# Mutating a helical minibinder against a GntR family regulator

The starting design is a 73-residue minibinder that lays two helices across a mostly helical site on a GntR family transcriptional regulator from Micrococcaceae. All structures and effects on binding described here are inferred by computation, not observed in experiments.

Target sequence: MVRQLTLTDVNELFDVRLCLETFAARMAAIRVAAGEPGGRLQELLDDTRQAIDDDRTDDVVRLSAAFHAEIVRLSGNRLLIESVKPLFGRMRWIFGLAHNRSNELQRDEHMELCNAILGGKAELAYTLAYSHIELGREPVLKGLAETLEP

Starting binder sequence: SPRTASVLEGIHITERLIRETKGLVRMFSKAGDKEKTRIEKNNLRILKRVARELKELYGRYARADRRARDAAN

The two are predicted to dock like this:
């Protein structure tokens, strides 16, 4: 069970995501460029499309978290993979509470990032991960402002 | 603030990639590689959108920083 979260905790979570997930995206793209398979990224996007079309909102949240986790897995850094598991559990919970982002917009951003990774474009992948996470901060904080303490 | 500084750095990185991607578009177009030209033109479009969004965010963060400084005085 997640302990009582504050808006400060959510802000710090985004700071950590900006550090770890951008690195993971760059590393995943480098590994794909070197011949590693792209894992489940495209599958997760297809499943997300179906969940959106079927209006399965809980599944969209779960698949979004799974997409970010899959990027970290593709980075091939075993310590990073284990270290982010509790953070992604918290992220999934927060996204379930903050329902103020367009699911279509989020999936479109995930698709762009997926294409950069599968195309082996490491610096593009880094930049798209950064922008996706940072541009998501404000809407999430705003959506939780009436629920969480500062 | 650290977050404002981070966004500014993100803008600088994005603008560097825009310049590099423009170069790739020119290179592949000159080489007659239609598929890679199409891919890099699409990447350029995405990067230009990202740059606009980050600049707008930077403006909001910079104004918030000024308000915080003014309130402390």
């Amino acid at each position: 069970m997640v302990r009582q979260l504050t808006l400060t905790d959510v802000n710090e979570l985004f700071d950590v995501r900006l550090c770890l997930e951008t690195f993971a995206a760059r590393m995943a793209a480098i590994r794909v460029a070197a011949g590693e398979p792209g894992g489940r990224l495209q599958e997760l996007l297809d499943d997300t499309r179906q969940a959106i079309d079927d209006d399965r909102t809980d599944d969209v949240v779960r698949l979004s978290a799974a997409f970010h986790a899959e990027i970290v897995r593709l980075s091939g850094n075993r310590l990073l993979i284990e270290s982010v598991k509790p953070l992604f559990g918290r992220m999934r919970w927060i996204f379930g509470l903050a329902h103020n982002r367009s699911n279509e917009l989020q999936r479109d951003e995930h698709m762009e990032l997926c294409n950069a990774i599968l195309g082996g474009k490491a610096e593009l992948a880094y930049t798209l991960a950064y922008s996706h996470i940072e541009l998501g901060r404000e809407p999430v904080l705003k959506g939780l402002a009436e629920t969480l303490e500062p | 603030s650290p977050r404002t500084a981070s966004v500014l750095e993100g803008i600088h990185i994005t603008e560097r990639l825009i310049r590099e991607t423009k170069g790739l578009v020119r290179m592949f177009s000159k080489a007659g590689d239609k598929e890679k030209t199409r891919i890099e033109k699409n990447n350029l479009r995405i990067l230009k959108r990202v740059a606009r969004e980050l600049k707008e965010l930077y403006g909001r963060y910079a104004r918030a920083d000024r308000r915080a400084r003014d309130a402390a005085n």

On the binder's first helix, Arg3 forms a salt bridge with target Asp15, while Ser6 and Val7 hydrogen bond to target Tyr130. The second helix rests on target Leu124, Ser131 and Leu135, with salt bridges to target Lys121, Glu112 and Glu138. Each round mutates the incumbent, the best binder so far.

## 1. Position 53

The first round puts alanine in place of Glu53, a second-helix residue lying against target Leu135. The mutant is predicted to bind more weakly and is dropped. Ala53 still touches Leu135, but a methyl group probably covers the leucine less well than a longer side chain.

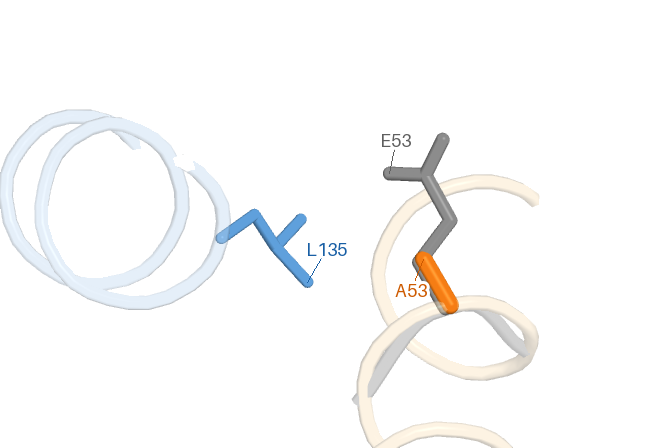
Alanine in place of Glu53 beside Leu135, with the old side chain gray, the new one orange and target residues blue. These views use one predicted model apiece and draw its polar contacts as dashes; the discussion ignores those that don't recur across predictions.

## 2. Position 61

Arginine goes in place of Tyr61, which hydrogen bonds to target Glu134 from the second helix. This is predicted to improve binding, and the mutant becomes the incumbent. Arg61 forms salt bridges with target Glu134 and Glu138, which apparently outweigh any repulsion from nearby target Arg137.

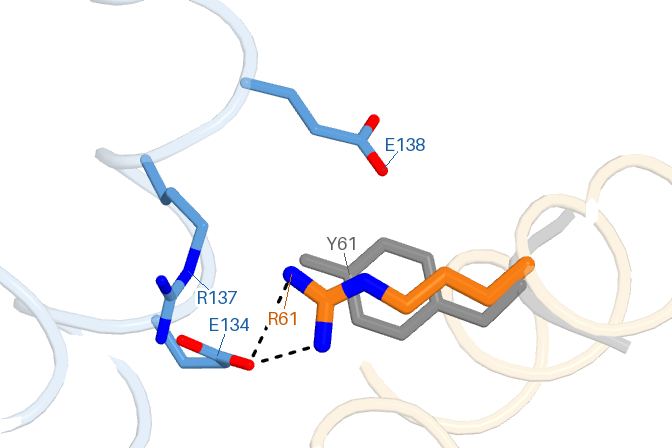
Arginine in place of Tyr61, with target Glu134, Arg137 and Glu138.

## 3. Position 53

Lysine in place of Glu53 reverses a charge that sits against target Leu135 and near target Glu109. Predicted binding is essentially unchanged, so glutamate stays. Lys53 keeps the leucine contact and removes the like-charge pairing, suggesting that charge matters little here.

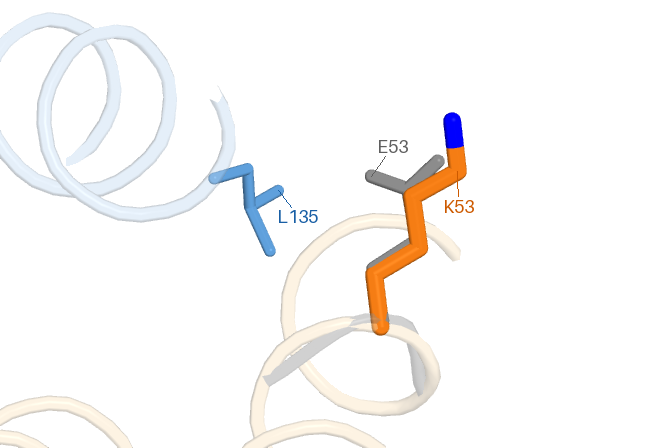
Lysine in place of Glu53, with target Leu135.

## 4. Positions 10 and 53

This round combines asparagine in place of Gly10, which grazes target Tyr130 from the first helix, with glutamine in place of Glu53, on target Leu135. The design is predicted to bind more tightly, and both mutations are carried forward. Asn10 packs against Tyr130, while Gln53 keeps the leucine contact without a charge near target Glu109. Binder Thr14 and Arg61 also gain packing on target Thr127 and Glu134, respectively. Filling the space beside Tyr130 may help, but neither mutation is tested alone.

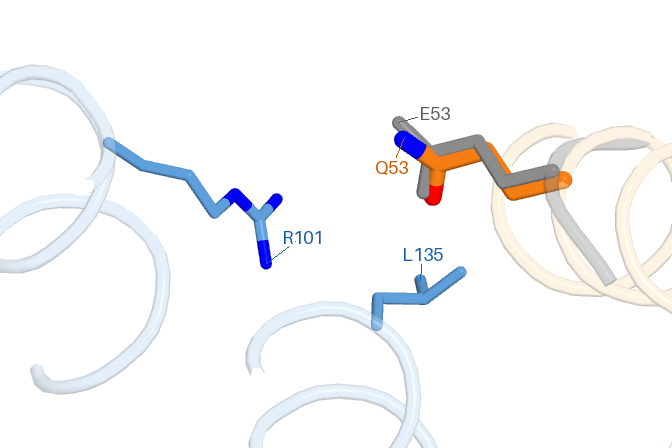
Glutamine in place of Glu53, with target Arg101 and Leu135.

## 5. Positions 10 and 53

Tryptophan goes in place of Asn10 and isoleucine in place of Gln53, changing the contacts with target Tyr130 and Leu135. The pair is predicted to impair binding severely and is discarded. Ile53 stays on Leu135, and Trp10 spreads across target Thr22, Tyr126, Thr127 and Tyr130. However, binder Ser6 loses its backbone hydrogen bond to Tyr130, and binder Leu57 leaves Leu135. The large ring may disturb how the helices sit, though isoleucine could also contribute.

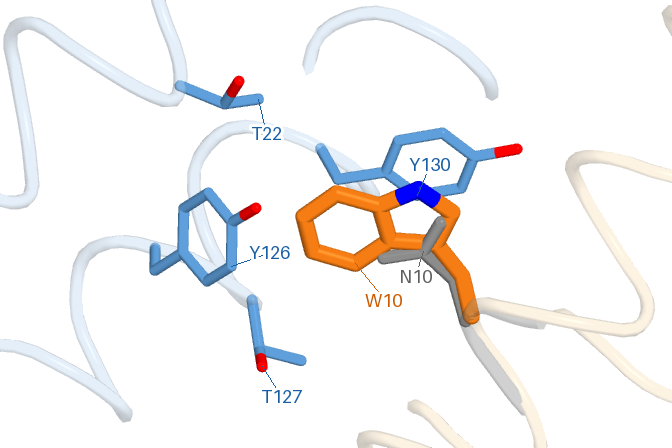
Tryptophan in place of Asn10, with target Thr22, Tyr126, Thr127 and Tyr130.

## 6. Positions 24 and 46

The mutations are phenylalanine in place of Leu24, a first-helix residue brushing target Lys121, and proline in place of Ile46, which meets target Glu112 and Leu128 from the second helix. Predicted to bind more weakly, this design is set aside. Phe24 makes no lasting target contact, and Pro46 retains only Glu112. Lost hydrophobic packing and proline's tendency to disrupt helices are plausible causes.

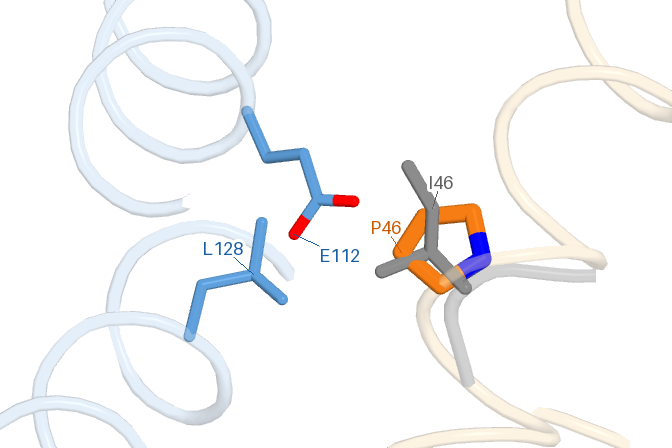
Proline in place of Ile46, with target Glu112 and Leu128.

## 7. Positions 17 and 49

Asparagine in place of Leu17, on target Glu123, accompanies lysine in place of Arg49, the salt-bridge partner of target Glu112. Predicted binding holds level, and the incumbent stands. Asn17 hydrogen bonds to the Glu123 backbone and target Thr127, and Lys49 preserves the bridge. The new hydrogen bonds may only repay the cost of shedding water.

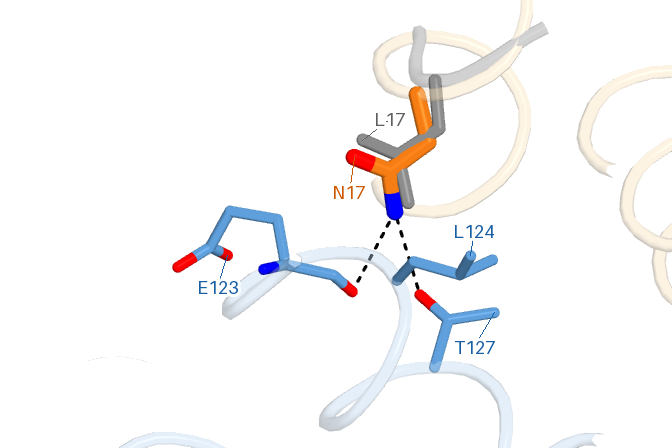
Asparagine in place of Leu17, with target Glu123, Leu124 and Thr127.

## 8. Positions 47 and 60

Alanine goes in place of Leu47, which rests on target Leu124, and lysine in place of Arg60, which pairs with target Glu138. The design is predicted to bind about equally well and is not adopted. Neither new residue holds a target contact. Binder Leu17 now reaches Leu124, and binder Thr14 trades packing for a hydrogen bond to target Thr127, perhaps compensating.

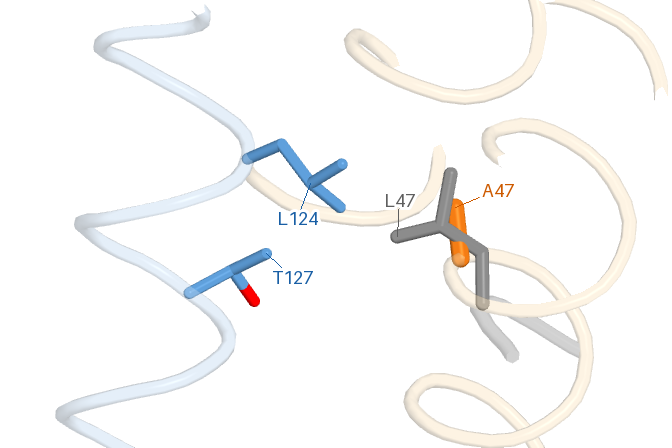
Alanine in place of Leu47, with target Leu124 and Thr127.

## 9. Positions 3 and 46

Isoleucine goes in place of Arg3, which touches target Asn11 and bridges to Asp15, and tryptophan in place of Ile46, on target Glu112 and Leu128. Together they are predicted to impair binding, and neither is kept. Ile3 makes only glancing contact, while Trp46 lies against target Asp108, Glu109 and Glu112, an acidic patch probably ill suited to it. Binder Arg49 loses its bridge and Leu57 its packing. New polar contacts from binder Arg16 and Asn42 apparently do not offset these losses.

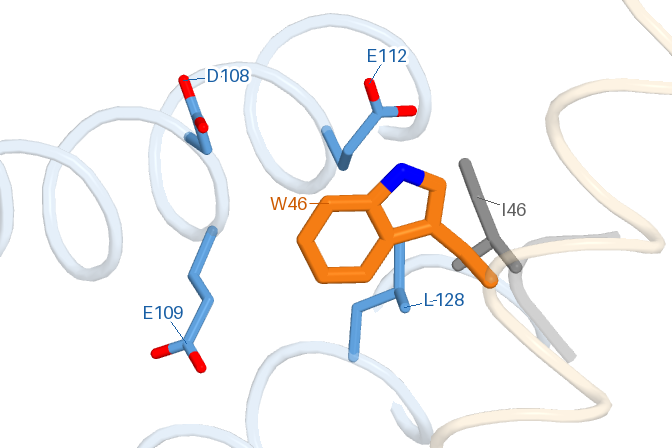
Tryptophan in place of Ile46, with target Asp108, Glu109, Glu112 and Leu128.

## 10. Positions 40 and 49

Proline in place of Glu40 and glutamine in place of Arg49 alter the second helix's salt bridges to target Lys121 and Glu112. The mutant is predicted to bind more weakly and is passed over. Both bridges disappear, as does binder Ile46's contact with target Leu128. Either lost charge, or helix strain from proline, could be responsible.

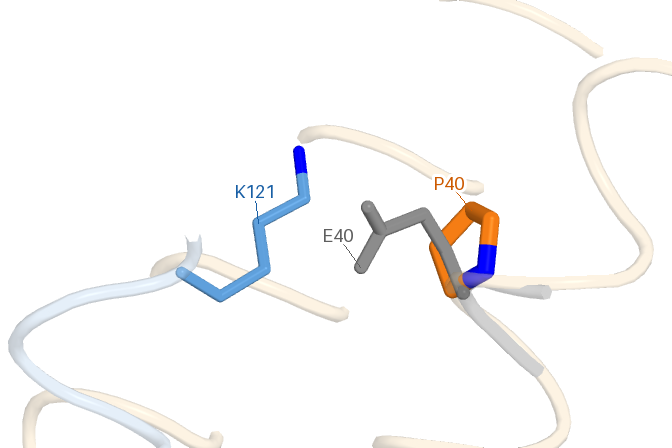
Proline in place of Glu40, with target Lys121.

## 11. Position 10

Tyrosine goes in place of Asn10, beside target Tyr130. This mutation is predicted to impair binding, so asparagine remains. Tyr10 touches Tyr130 and hydrogen bonds to target Tyr126, but binder Ser6 loses its backbone hydrogen bond and binder Thr14 its packing. As with tryptophan, a bulky ring seems to gain contacts at its neighbors' expense.

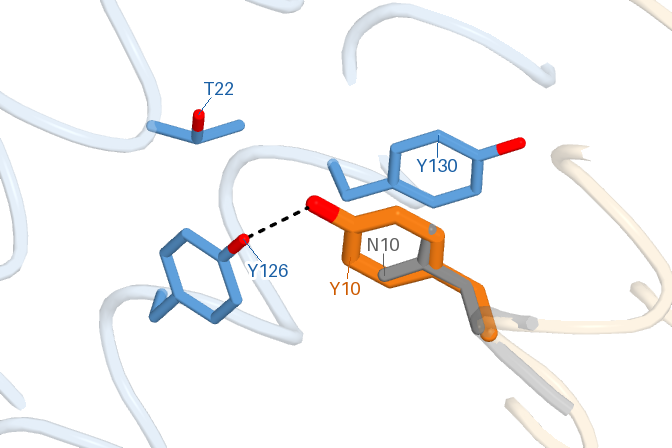
Tyrosine in place of Asn10, with target Thr22, Tyr126 and Tyr130.

## 12. Position 53

Arginine is tried in place of Gln53, on target Leu135. Little change in binding is predicted, and glutamine stays. Arg53 keeps that contact and adds a salt bridge to target Glu109, again suggesting that length matters more than charge here.

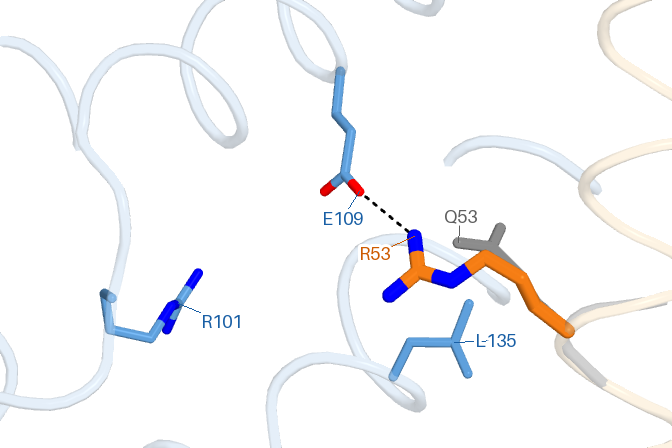
Arginine in place of Gln53, with target Arg101, Glu109 and Leu135.

## 13. Position 49

Glutamine in place of Arg49, the partner of target Glu112, now appears alone. Predicted binding is comparable, and the incumbent is retained. The bridge and binder Ile46's contact with target Leu128 both vanish, so they seem dispensable. This points to Pro40 as the likelier liability in round 10.

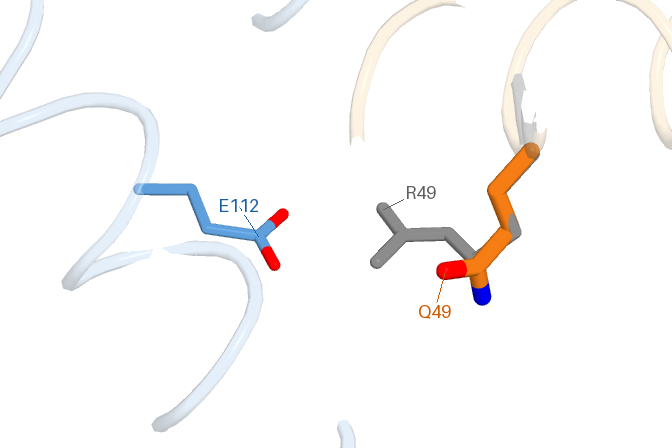
Glutamine in place of Arg49, with target Glu112.

## 14. Position 57

This round puts asparagine in place of Leu57, which lies on target Leu135. The mutant is predicted to bind much as before and is not kept. Asn57 maintains the contact, so a hydrophobic side chain appears unnecessary. Packing on target Glu134 shifts from binder Arg61 to binder Val7.

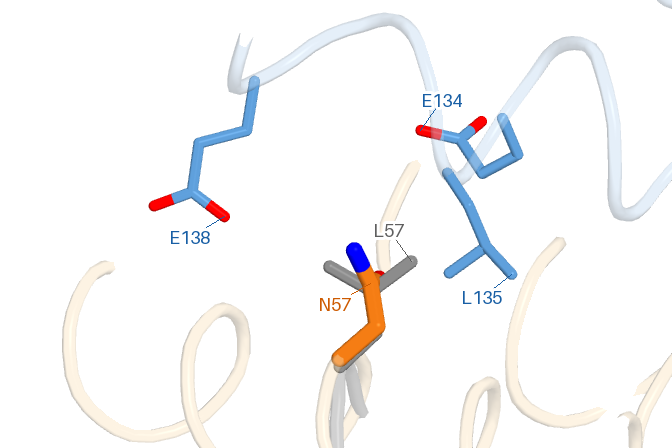
Asparagine in place of Leu57, with target Glu134, Leu135 and Glu138.

## 15. Positions 53 and 60

Glutamate returns in place of Gln53, on target Leu135, alongside tyrosine in place of Arg60, which bridges to target Glu138. The predicted effect on binding is negligible, leaving the incumbent unchanged. Glu53 still covers the leucine, while Tyr60 only skims Glu138. Binder Arg61 may already satisfy that acid.

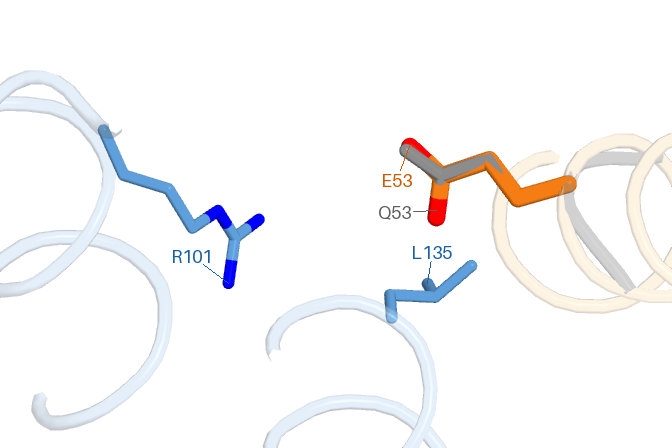
Glutamate in place of Gln53, with target Arg101 and Leu135.

## 16. Position 43

Histidine goes in place of Asn43, a second-helix contact for target Leu124. Predicted binding neither rises nor falls appreciably, so asparagine stays. His43 touches both Leu124 and target Lys121, but the extra contact seems to add little.

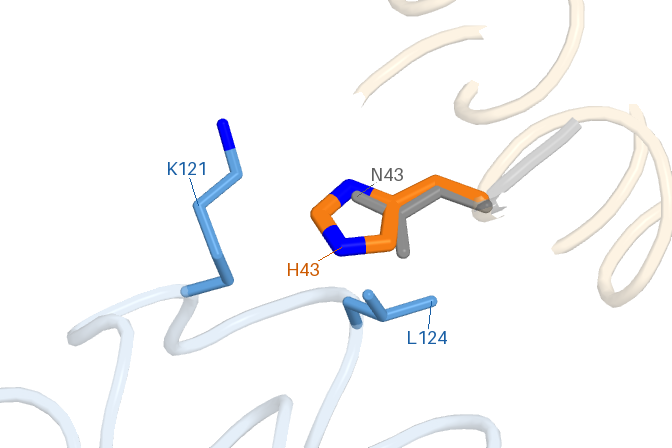
Histidine in place of Asn43, with target Lys121 and Leu124.

## 17. Position 17

Phenylalanine is placed where Leu17 meets target Glu123. The design is predicted to bind more weakly and is dropped. Phe17 touches both Glu123 and target Thr127, so the contacts do not explain the decline. The ring may be too bulky for a spot that accepts leucine or asparagine.

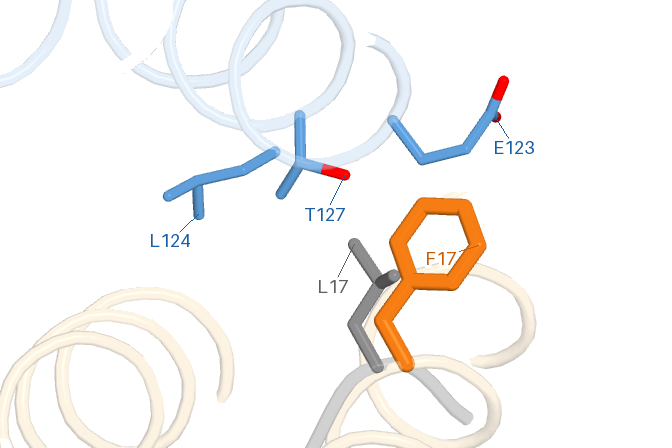
Phenylalanine in place of Leu17, with target Glu123, Leu124 and Thr127.

## 18. Positions 47 and 49

Isoleucine goes in place of Leu47, on target Leu124, and lysine in place of Arg49, paired with target Glu112. With predicted binding about the same, neither is adopted. Both preserve the original chemistry and contacts, although binder Thr14 loses its packing on target Thr127.

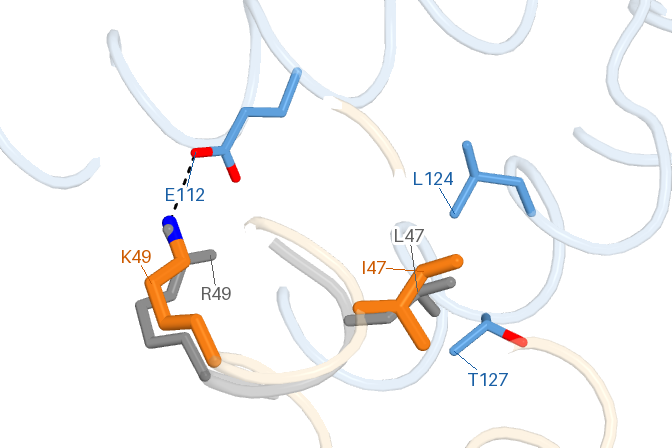
Isoleucine in place of Leu47 and lysine in place of Arg49, with target Glu112, Leu124 and Thr127.

## 19. Positions 10 and 61

Methionine in place of Asn10, against target Tyr130, joins asparagine in place of Arg61, which bridges to target Glu134 and Glu138. The combination is predicted to impair binding and is discarded. Met10 reaches target Tyr126, Thr127 and Tyr130, while Asn61 loses touch with the target. Given round 2, the missing bridges are a likely cause, though methionine's size may contribute.

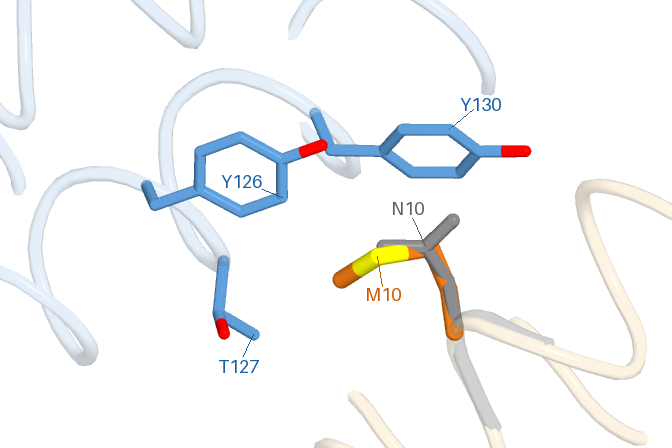
Methionine in place of Asn10, with target Tyr126, Thr127 and Tyr130.

## What the predictions favor

The best design comes from round 4 and carries Asn10, Gln53 and Arg61. It is predicted to bind far more tightly than the start, through a confidently modelled interface.

Final binder sequence: SPRTASVLENIHITERLIRETKGLVRMFSKAGDKEKTRIEKNNLRILKRVARQLKELYGRRARADRRARDAAN

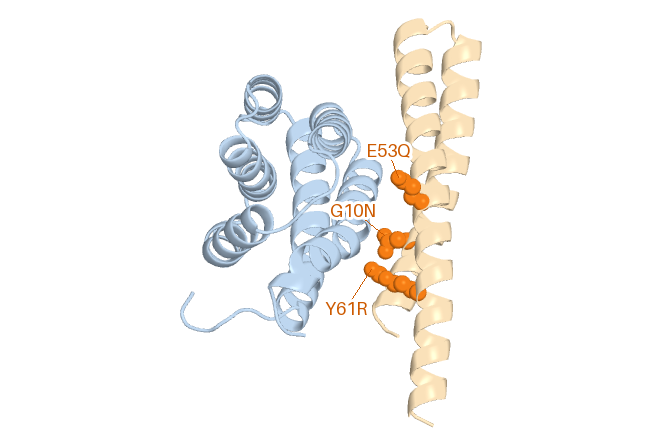
The final complex, with the target pale blue, the binder pale orange and side chains that differ from the start as orange spheres.

The predictions favor arginine at binder position 61, facing target Glu134 and Glu138, and a compact residue such as asparagine at position 10, which meets target Tyr130 while preserving binder Ser6's backbone hydrogen bond. Position 53 appears to need a side chain longer than alanine over target Leu135, whatever its charge. Binder Arg3, Glu40 and Ile46 are worth keeping, although the evidence comes from paired mutations. Ser6, Val7, Val50 and Leu54 contact the target around Tyr130 and Ser131 but remain untested.

Binder positions 43, 47, 49, 57 and 60 tolerate the substitutions tried, with no predicted gain. The predictions argue against aromatic rings at positions 10 and 17 and, less directly, against tryptophan at 46 and proline in the second helix.